# Substitutions in a minibinder against the TLR7 TIR domain

The target is the TIR domain of human Toll-like receptor 7: CCYDAFIVYDTKDPAVTEWVLAELVAKLEDPREKHFNLCLEERDWLPGQPVLENLSQSIQLSKKTVFVMTDKYAKTENFKIAFYLSHQRLMDEKVDVIILIFLEKPFQKSKFLQLRKRLCGSSVLEWPTNPQAHPYFWQCLKNAL

The starting binder is a 68-residue minibinder: GMSEELRELEEEMERLLDMLEEARAEYFKNPTRETFARADNLMLKLLAHSDGGSVPAALEAWRAIRNQ

Computed backbone of the complex, before any changes:
């Protein structure tokens, strides 16, 4: 695989994009620690290639696919396409290749979000609101990669 | 009412997830074109019903190409 992880996120949401670039990418590519080769749409996709082909290639060329989730993003066509392709890879590889990061606490009574967690098992992480929990979050994420 | 409709949607989602988990387990135990297709179709149904939407047309086109 060419990448350790392909990062799938809502590129139309500025708050999500800022978190991905300023927190996630900055932390995972930090050369002062164990660092990872990441695939990002804004950096690594070929101009002019159809979105579906870029998605399929990014998923296949990466060891894991990491989804950065919000309630809004979960309803989008782009998420559904990427998640379907990742699930096909999970079936082909017979290993858990999917990691979900929730940037928002899901509503406790929302079964749709909890049902999505069932699909991914122990590879579901929540970004904590308490900054003191951030080092533990990064340890869990790096261990899941 | 609306809360009954939400409950029915959540129950259908739960049933689809149970069926998908079973279908995936069967595929891993006995990988055939038929066991793959059952799990694959259940994933599409799950995605179409998860938020009251439909299967994206791009996915239907991609599946048609891959299954040739």
């Amino acid at each position: 695989c060419c990448y350790d992880a392909f990062i799938v996120y809502d590129t139309k949401d500025p708050a999500v994009t800022e978190w991905v670039l300023a927190e996630l990418v900055a932390k995972l590519e930090d050369p002062r620690e164990k660092h990872f080769n990441l695939c990002l749409e804004e950096r690594d996709w070929l101009p002019g290639q159809p979105v579906l082909e870029n998605l399929s290639q990014s998923i296949q060329l990466s060891k894991k696919t990491v989804f950065v989730m919000t309630d809004k993003y979960a309803k989008t066509e782009n998420f559904k396409i990427a998640f379907y392709l990742s699930h096909q890879r999970l079936m082909d590889e017979k290993v858990d290749v999917i990691i979900l990061i929730f940037l928002e606490k899901p509503f406790q009574k929302s079964k749709f979000l909890q049902l999505r967690k069932r699909l991914c098992g122990s590879s579901v992480l929540e970004w904590p609101t308490n900054p003191q929990a951030h080092p533990y979050f990064w340890q869990c994420l790096k261990n899941a990669l | 009412g609306m809360s009954e409709e939400l409950r029915e949607l959540e129950e259908e989602m739960e049933r689809l997830l149970d069926m998908l988990e079973e279908a995936r387990a069967e595929y891993f135990k006995n990988p055939t074109r038929e066991t793959f297709a059952r799990a694959d179709n259940l994933m599409l149904k799950l995605l179409a019903h998860s938020d009251g939407g439909s299967v994206p047309a791009a996915l239907e086109a991609w599946r048609a190409i891959r299954n040739q």

Nothing here is measured in a laboratory: the structures are predicted, and each outcome is a computed judgment of the modelled interface.

## Design 1: L6E

The binder is modified through L6E, in helix 1, and its predicted affinity rises slightly. The leucine only grazes target F112, and the glutamate has no lasting partner. Elsewhere, binder L20 and R24 engage target L119, and binder S50 gains a backbone hydrogen bond with target K80. A polar side chain may suit this peripheral position, but its own contacts do not explain the gain. This design becomes the template, the best sequence so far, on which further substitutions are made.

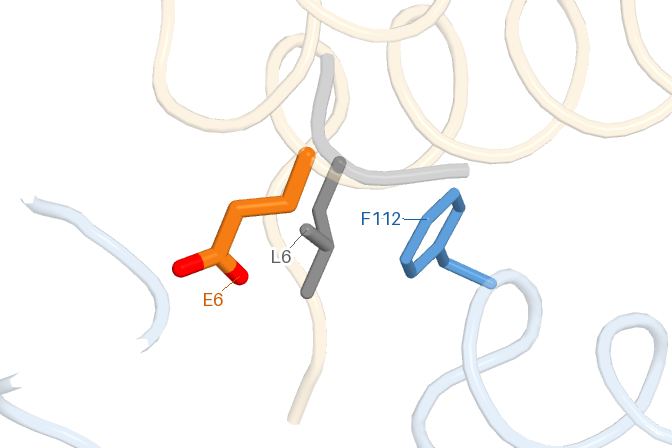
L6E is shown near target F112, with the old side chain in gray, the new one in orange and target residues in blue. Dashes in these pictures mark polar contacts in a single prediction; the text counts only contacts that most of the models share.

## Design 2: R66H

If R66H, in helix 3, is tested, it is expected to come out level with the template. The arginine brushes target Q88, while the histidine brushes target E53. Neither is firmly engaged in these models, which may be why shortening the side chain and largely removing its charge matters little. The template keeps R66.

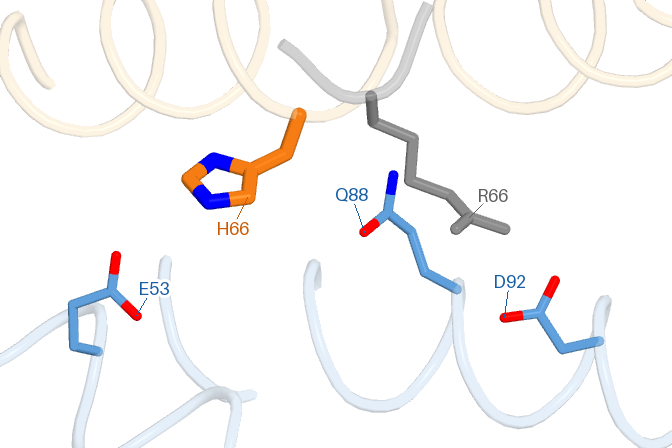
R66H is shown with target E53, Q88 and D92.

## Design 3: M13I

Consider M13I, in helix 1, which leaves predicted binding about the same. The flexible methionine rests against target F112, whereas the shorter, branched isoleucine only skims F112 and L115. Next door, binder E14 switches its salt bridge from target K111 to R118. The lost packing appears dispensable or compensated, and M13 stays.

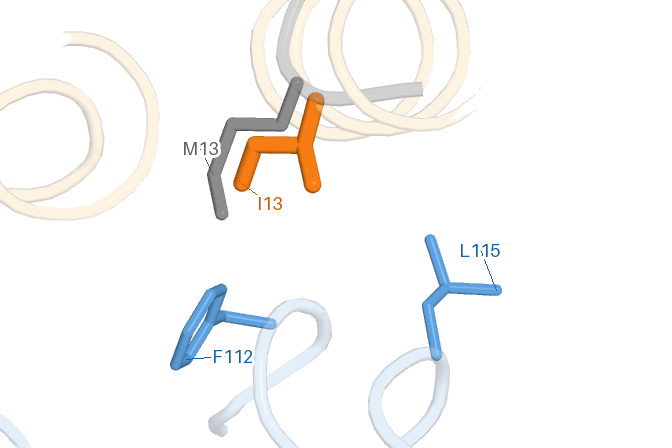
M13I is shown with target F112 and L115.

## Design 4: Y27H and R66L

For the variant with Y27H in helix 1 and R66L in helix 3, computed affinity holds steady. Histidine lies against target M91 as tyrosine does, so the smaller ring seems sufficient. Leucine, like the arginine it replaces, hardly reaches target Q88. The pair is not carried forward.

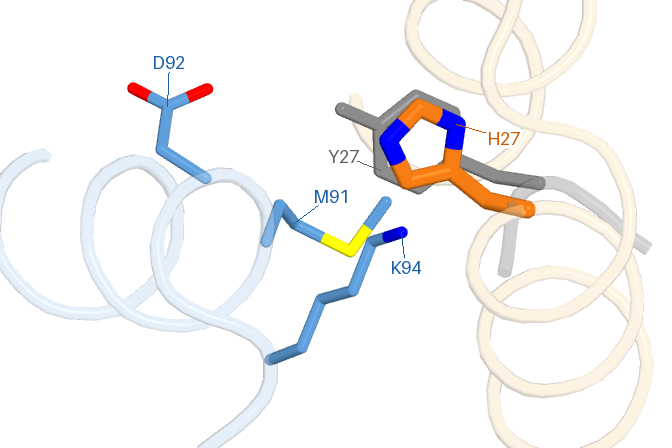
Y27H is shown with target M91, D92 and K94.

## Design 5: M43F

With M43F, in helix 2, the modelled interface binds no differently. Methionine sits against target F83 and H87, and phenylalanine keeps both while reaching Y84 and L119. Meanwhile, binder M13 loses target F112, and binder E14 loses target K111 and L115. The ring fits, but losses along helix 1 may offset its wider reach. The template keeps M43.

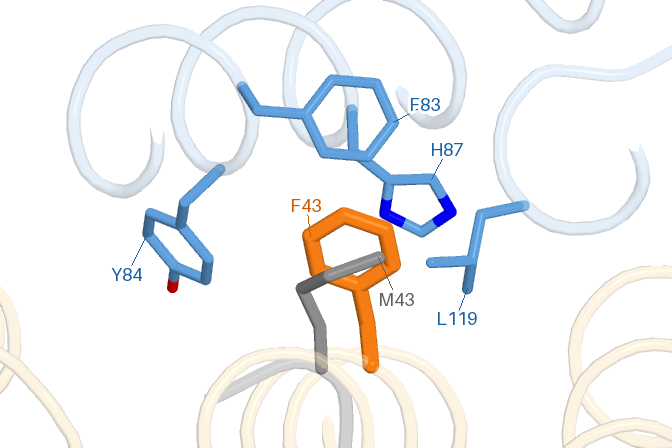
M43F is shown with target F83, Y84, H87 and L119.

## Design 6: R66L

In terms of predicted binding, R66L alone puts the binder on par with the template. The arginine's faint contact with target Q88 disappears, and leucine finds no stable replacement. Arginine, histidine and leucine all fare alike, suggesting that this position near the end of helix 3 contributes little. R66 remains.

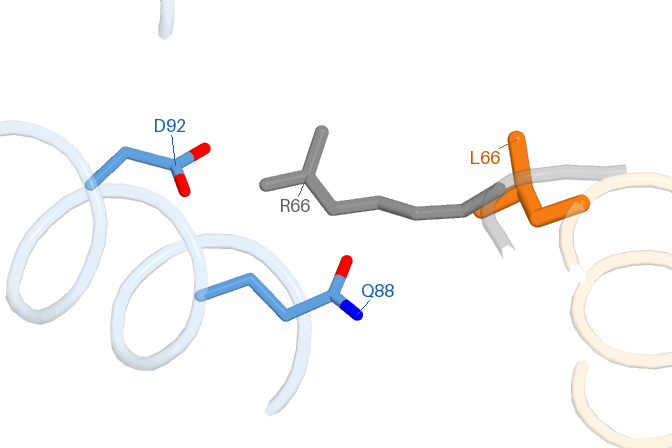
R66L is shown with target Q88 and D92.

## Design 7: A48Y

Helix 2 is modified through A48Y, and predicted affinity for the target rises. Alanine makes no sustained contact, but tyrosine lies against target E77 and K80 and hydrogen-bonds to E77. Its chemistry plausibly suits this charged patch: the ring can cover the hydrocarbon portions of long side chains while the hydroxyl meets a carboxylate. Binder D51 also gains a salt bridge to target K80. A48Y joins L6E in the template.

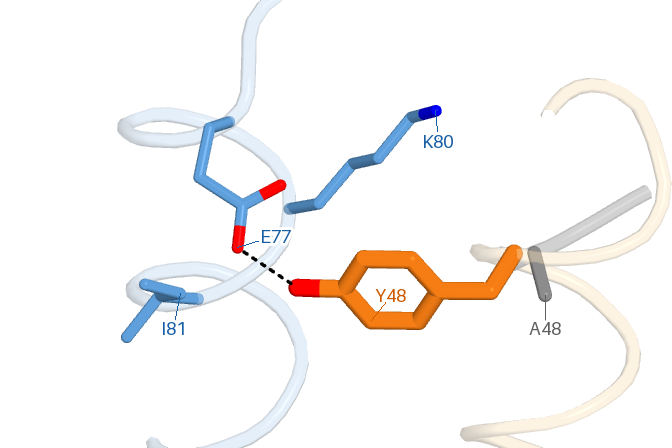
A48Y is shown with target E77, K80 and I81.

## Design 8: W62L

If W62L, in helix 3, is tested, it is predicted to fall behind the template. Tryptophan spans target L52, S56, L85 and Q88, of which leucine retains only L85. Neighbouring binder R63 also loses its hydrogen bond to target Y84. Hydrophobicity alone seems insufficient on a surface this broad, and W62 is kept.

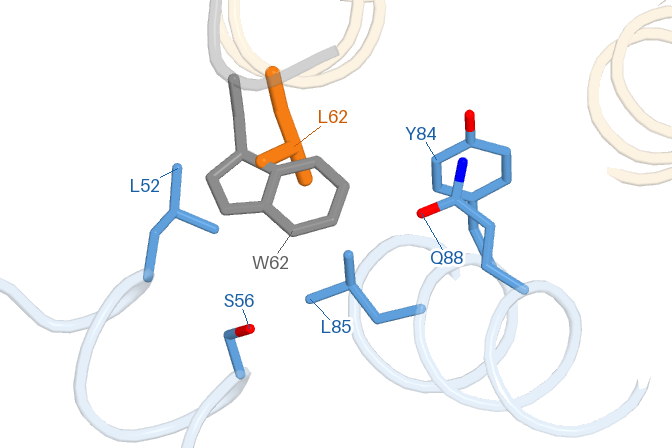
W62L is shown with target L52, S56, Y84, L85 and Q88.

## Design 9: D40M

Consider D40M, in helix 2, which greatly worsens modelled binding. Aspartate hydrogen-bonds to target Y84 and Q88. Methionine still touches both and adds target M91, but the hydrogen bonds vanish, as does the one between binder R24 and target H87. The likely lesson is that extra nonpolar contact cannot replace a well-placed polar anchor in the middle of this interface. D40 stays.

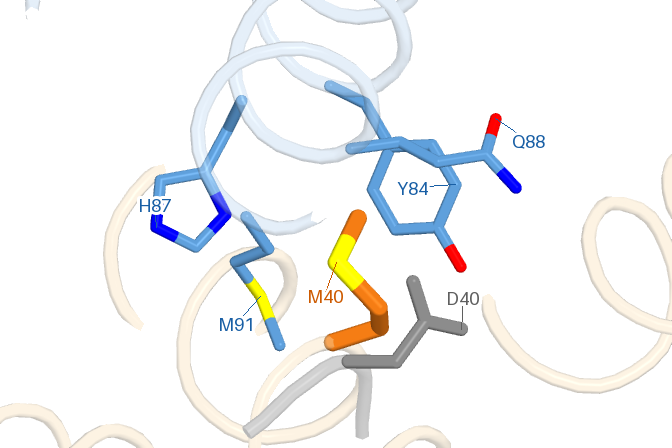
D40M is shown with target Y84, H87, Q88 and M91.

## Design 10: R24Y

For the R24Y variant, in helix 1, predicted affinity is essentially unchanged. Arginine hydrogen-bonds to target H87 and the backbone of target L119, while tyrosine instead leans on L90, M91 and L119. Here, trading polar bonds for hydrophobic packing appears to be an even exchange. The template retains R24.

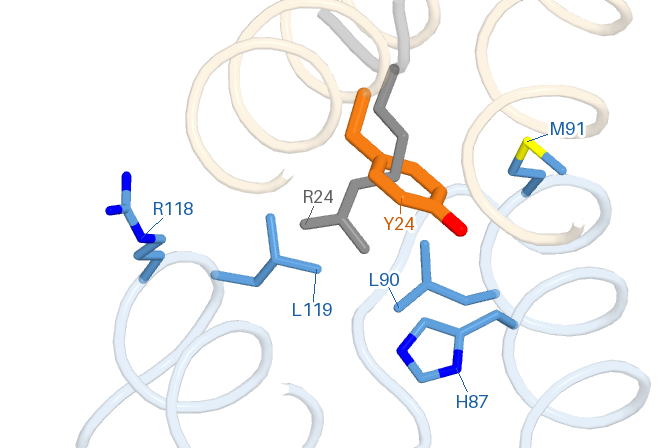
R24Y is shown with target H87, L90, M91, R118 and L119.

## Design 11: W62F and R63Y

With W62F and R63Y together in helix 3, the modelled interface binds worse. Phenylalanine keeps target L52 and adds E53, but gives up S56, L85 and Q88. Tyrosine at binder position 63 covers target Y84, L85 and Q88, and hydrogen-bonds to Q88 where arginine bonds to Y84. Losing the large indole ring is a plausible cause, given W62L, although neither substitution is tried alone. Both are dropped.

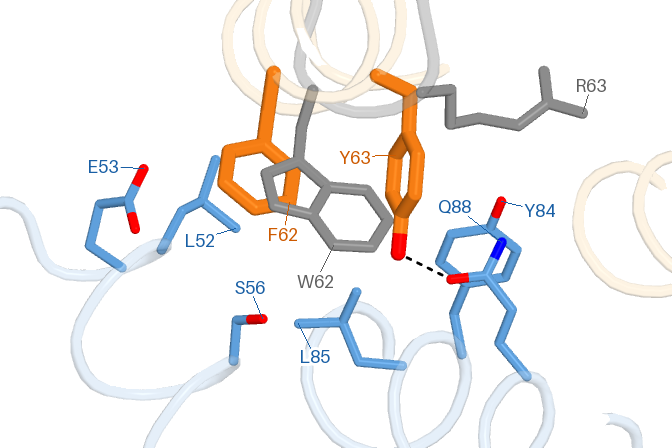
W62F and R63Y are shown with target L52, E53, S56, Y84, L85 and Q88.

## Design 12: L20R and P56K

In terms of predicted binding, L20R in helix 1 and P56K in the loop before helix 3 make the binder far inferior to the template. Originally, the leucine lightly contacts target H87 and L119, and the proline grazes target E77. The variant cannot be placed reliably on the target, so its contacts are unknown. Arginine may bury a charge, or losing proline may loosen the loop, but these possibilities cannot be separated. Neither substitution is kept.

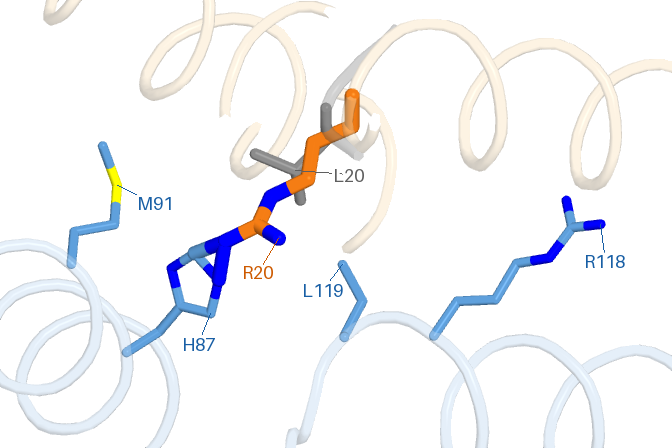
L20R is shown with target H87, M91, R118 and L119.

## Design 13: A58I

Helix 3 is modified through A58I, and computed affinity holds steady. Isoleucine turns alanine's marginal contact with target L52 into closer hydrophobic packing. However, binder L17 and M43 both lose target L119, which may cancel any local benefit. A58 remains in the template.

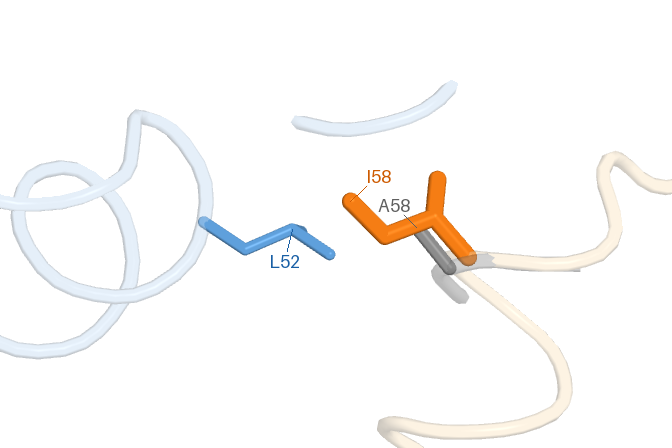
A58I is shown with target L52.

## Design 14: Y27H and G53K

If Y27H in helix 1 is tested with G53K in the loop after helix 2, the pair is expected to come out ahead of the template. Histidine preserves tyrosine's contact with target M91, and binder position 53 has no persistent partner as either glycine or lysine. Farther away, binder E10 leaves target K111 for a salt bridge with K109.

The local contacts do not explain the improvement. The unchanged result in design 4 hints at a role for the lysine, perhaps through loop shape or overall charge, but that design uses an earlier template and G53K is never isolated. Both substitutions enter the template.

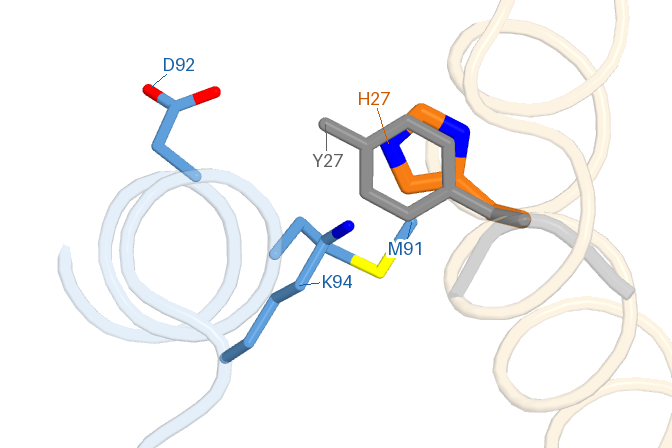
Y27H is shown with target M91, D92 and K94.

## Design 15: L9S

Consider L9S, early in helix 1, which is predicted to leave binding alone. Neither leucine nor serine holds a contact with the target, consistent with a position that tolerates a small polar side chain. L9 is retained.

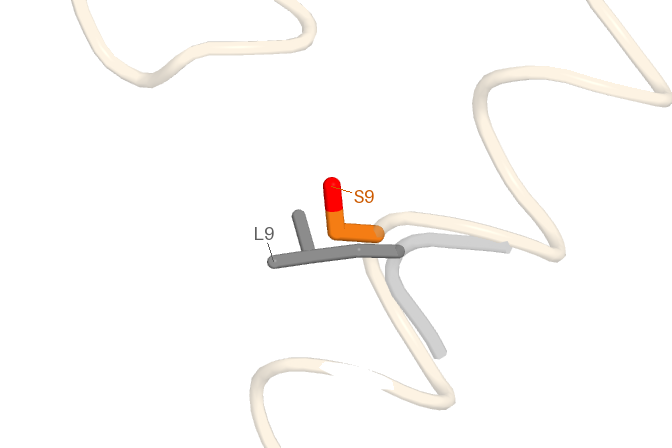
L9S is shown with no target residue close enough to be drawn.

## The resulting binder

Design 14 is the best overall. It carries L6E, Y27H, A48Y and G53K, has a confidently modelled interface, and is predicted to bind far better than the starting binder.

Its sequence is: GMSEEERELEEEMERLLDMLEEARAEHFKNPTRETFARADNLMLKLLYHSDGKSVPAALEAWRAIRNQ

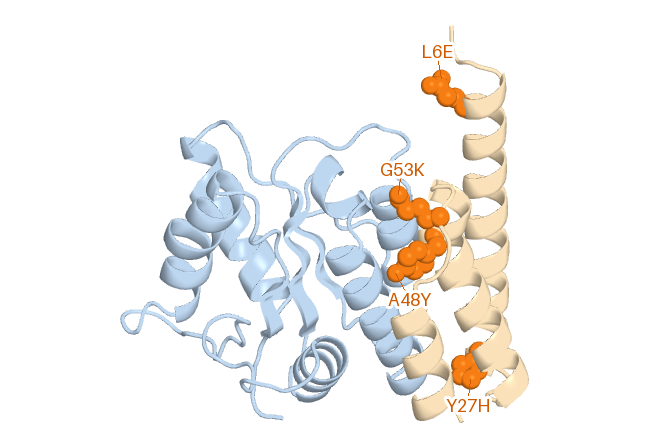
The whole complex is shown with the target in pale blue, the binder in pale orange and the side chains that differ from the start as orange spheres.

## What the target wants from a binder

The predictions favor a polar anchor surrounded by broad packing. On helix 2, binder D40 hydrogen-bonds to target Y84 and Q88, while binder M43, L44 and L47 cover the surface around target F83, Y84 and H87. Tyrosine at binder position 48 extends this face over target E77 and K80. On helix 3, tryptophan is the favored residue at position 62, bridging target L52 and L85, with binder R63 bonding to target Y84.

In the best model, helix 1 offers acidic side chains to a basic stretch of the target: binder E10 pairs with target K109, and binder D18 and E21 with target R118. Binder H27, F28 and F36 surround target M91 with rings. Of these positions only 27 is varied, so the need for the others is inferred from structure alone.

The predictions argue against trading the hydrogen bonds of binder D40 for hydrophobic bulk, shrinking W62, or combining L20R with P56K. Binder positions 9, 13, 24, 43, 58 and 66 tolerate the substitutions tried without benefit, so added packing alone does not assure better predicted binding.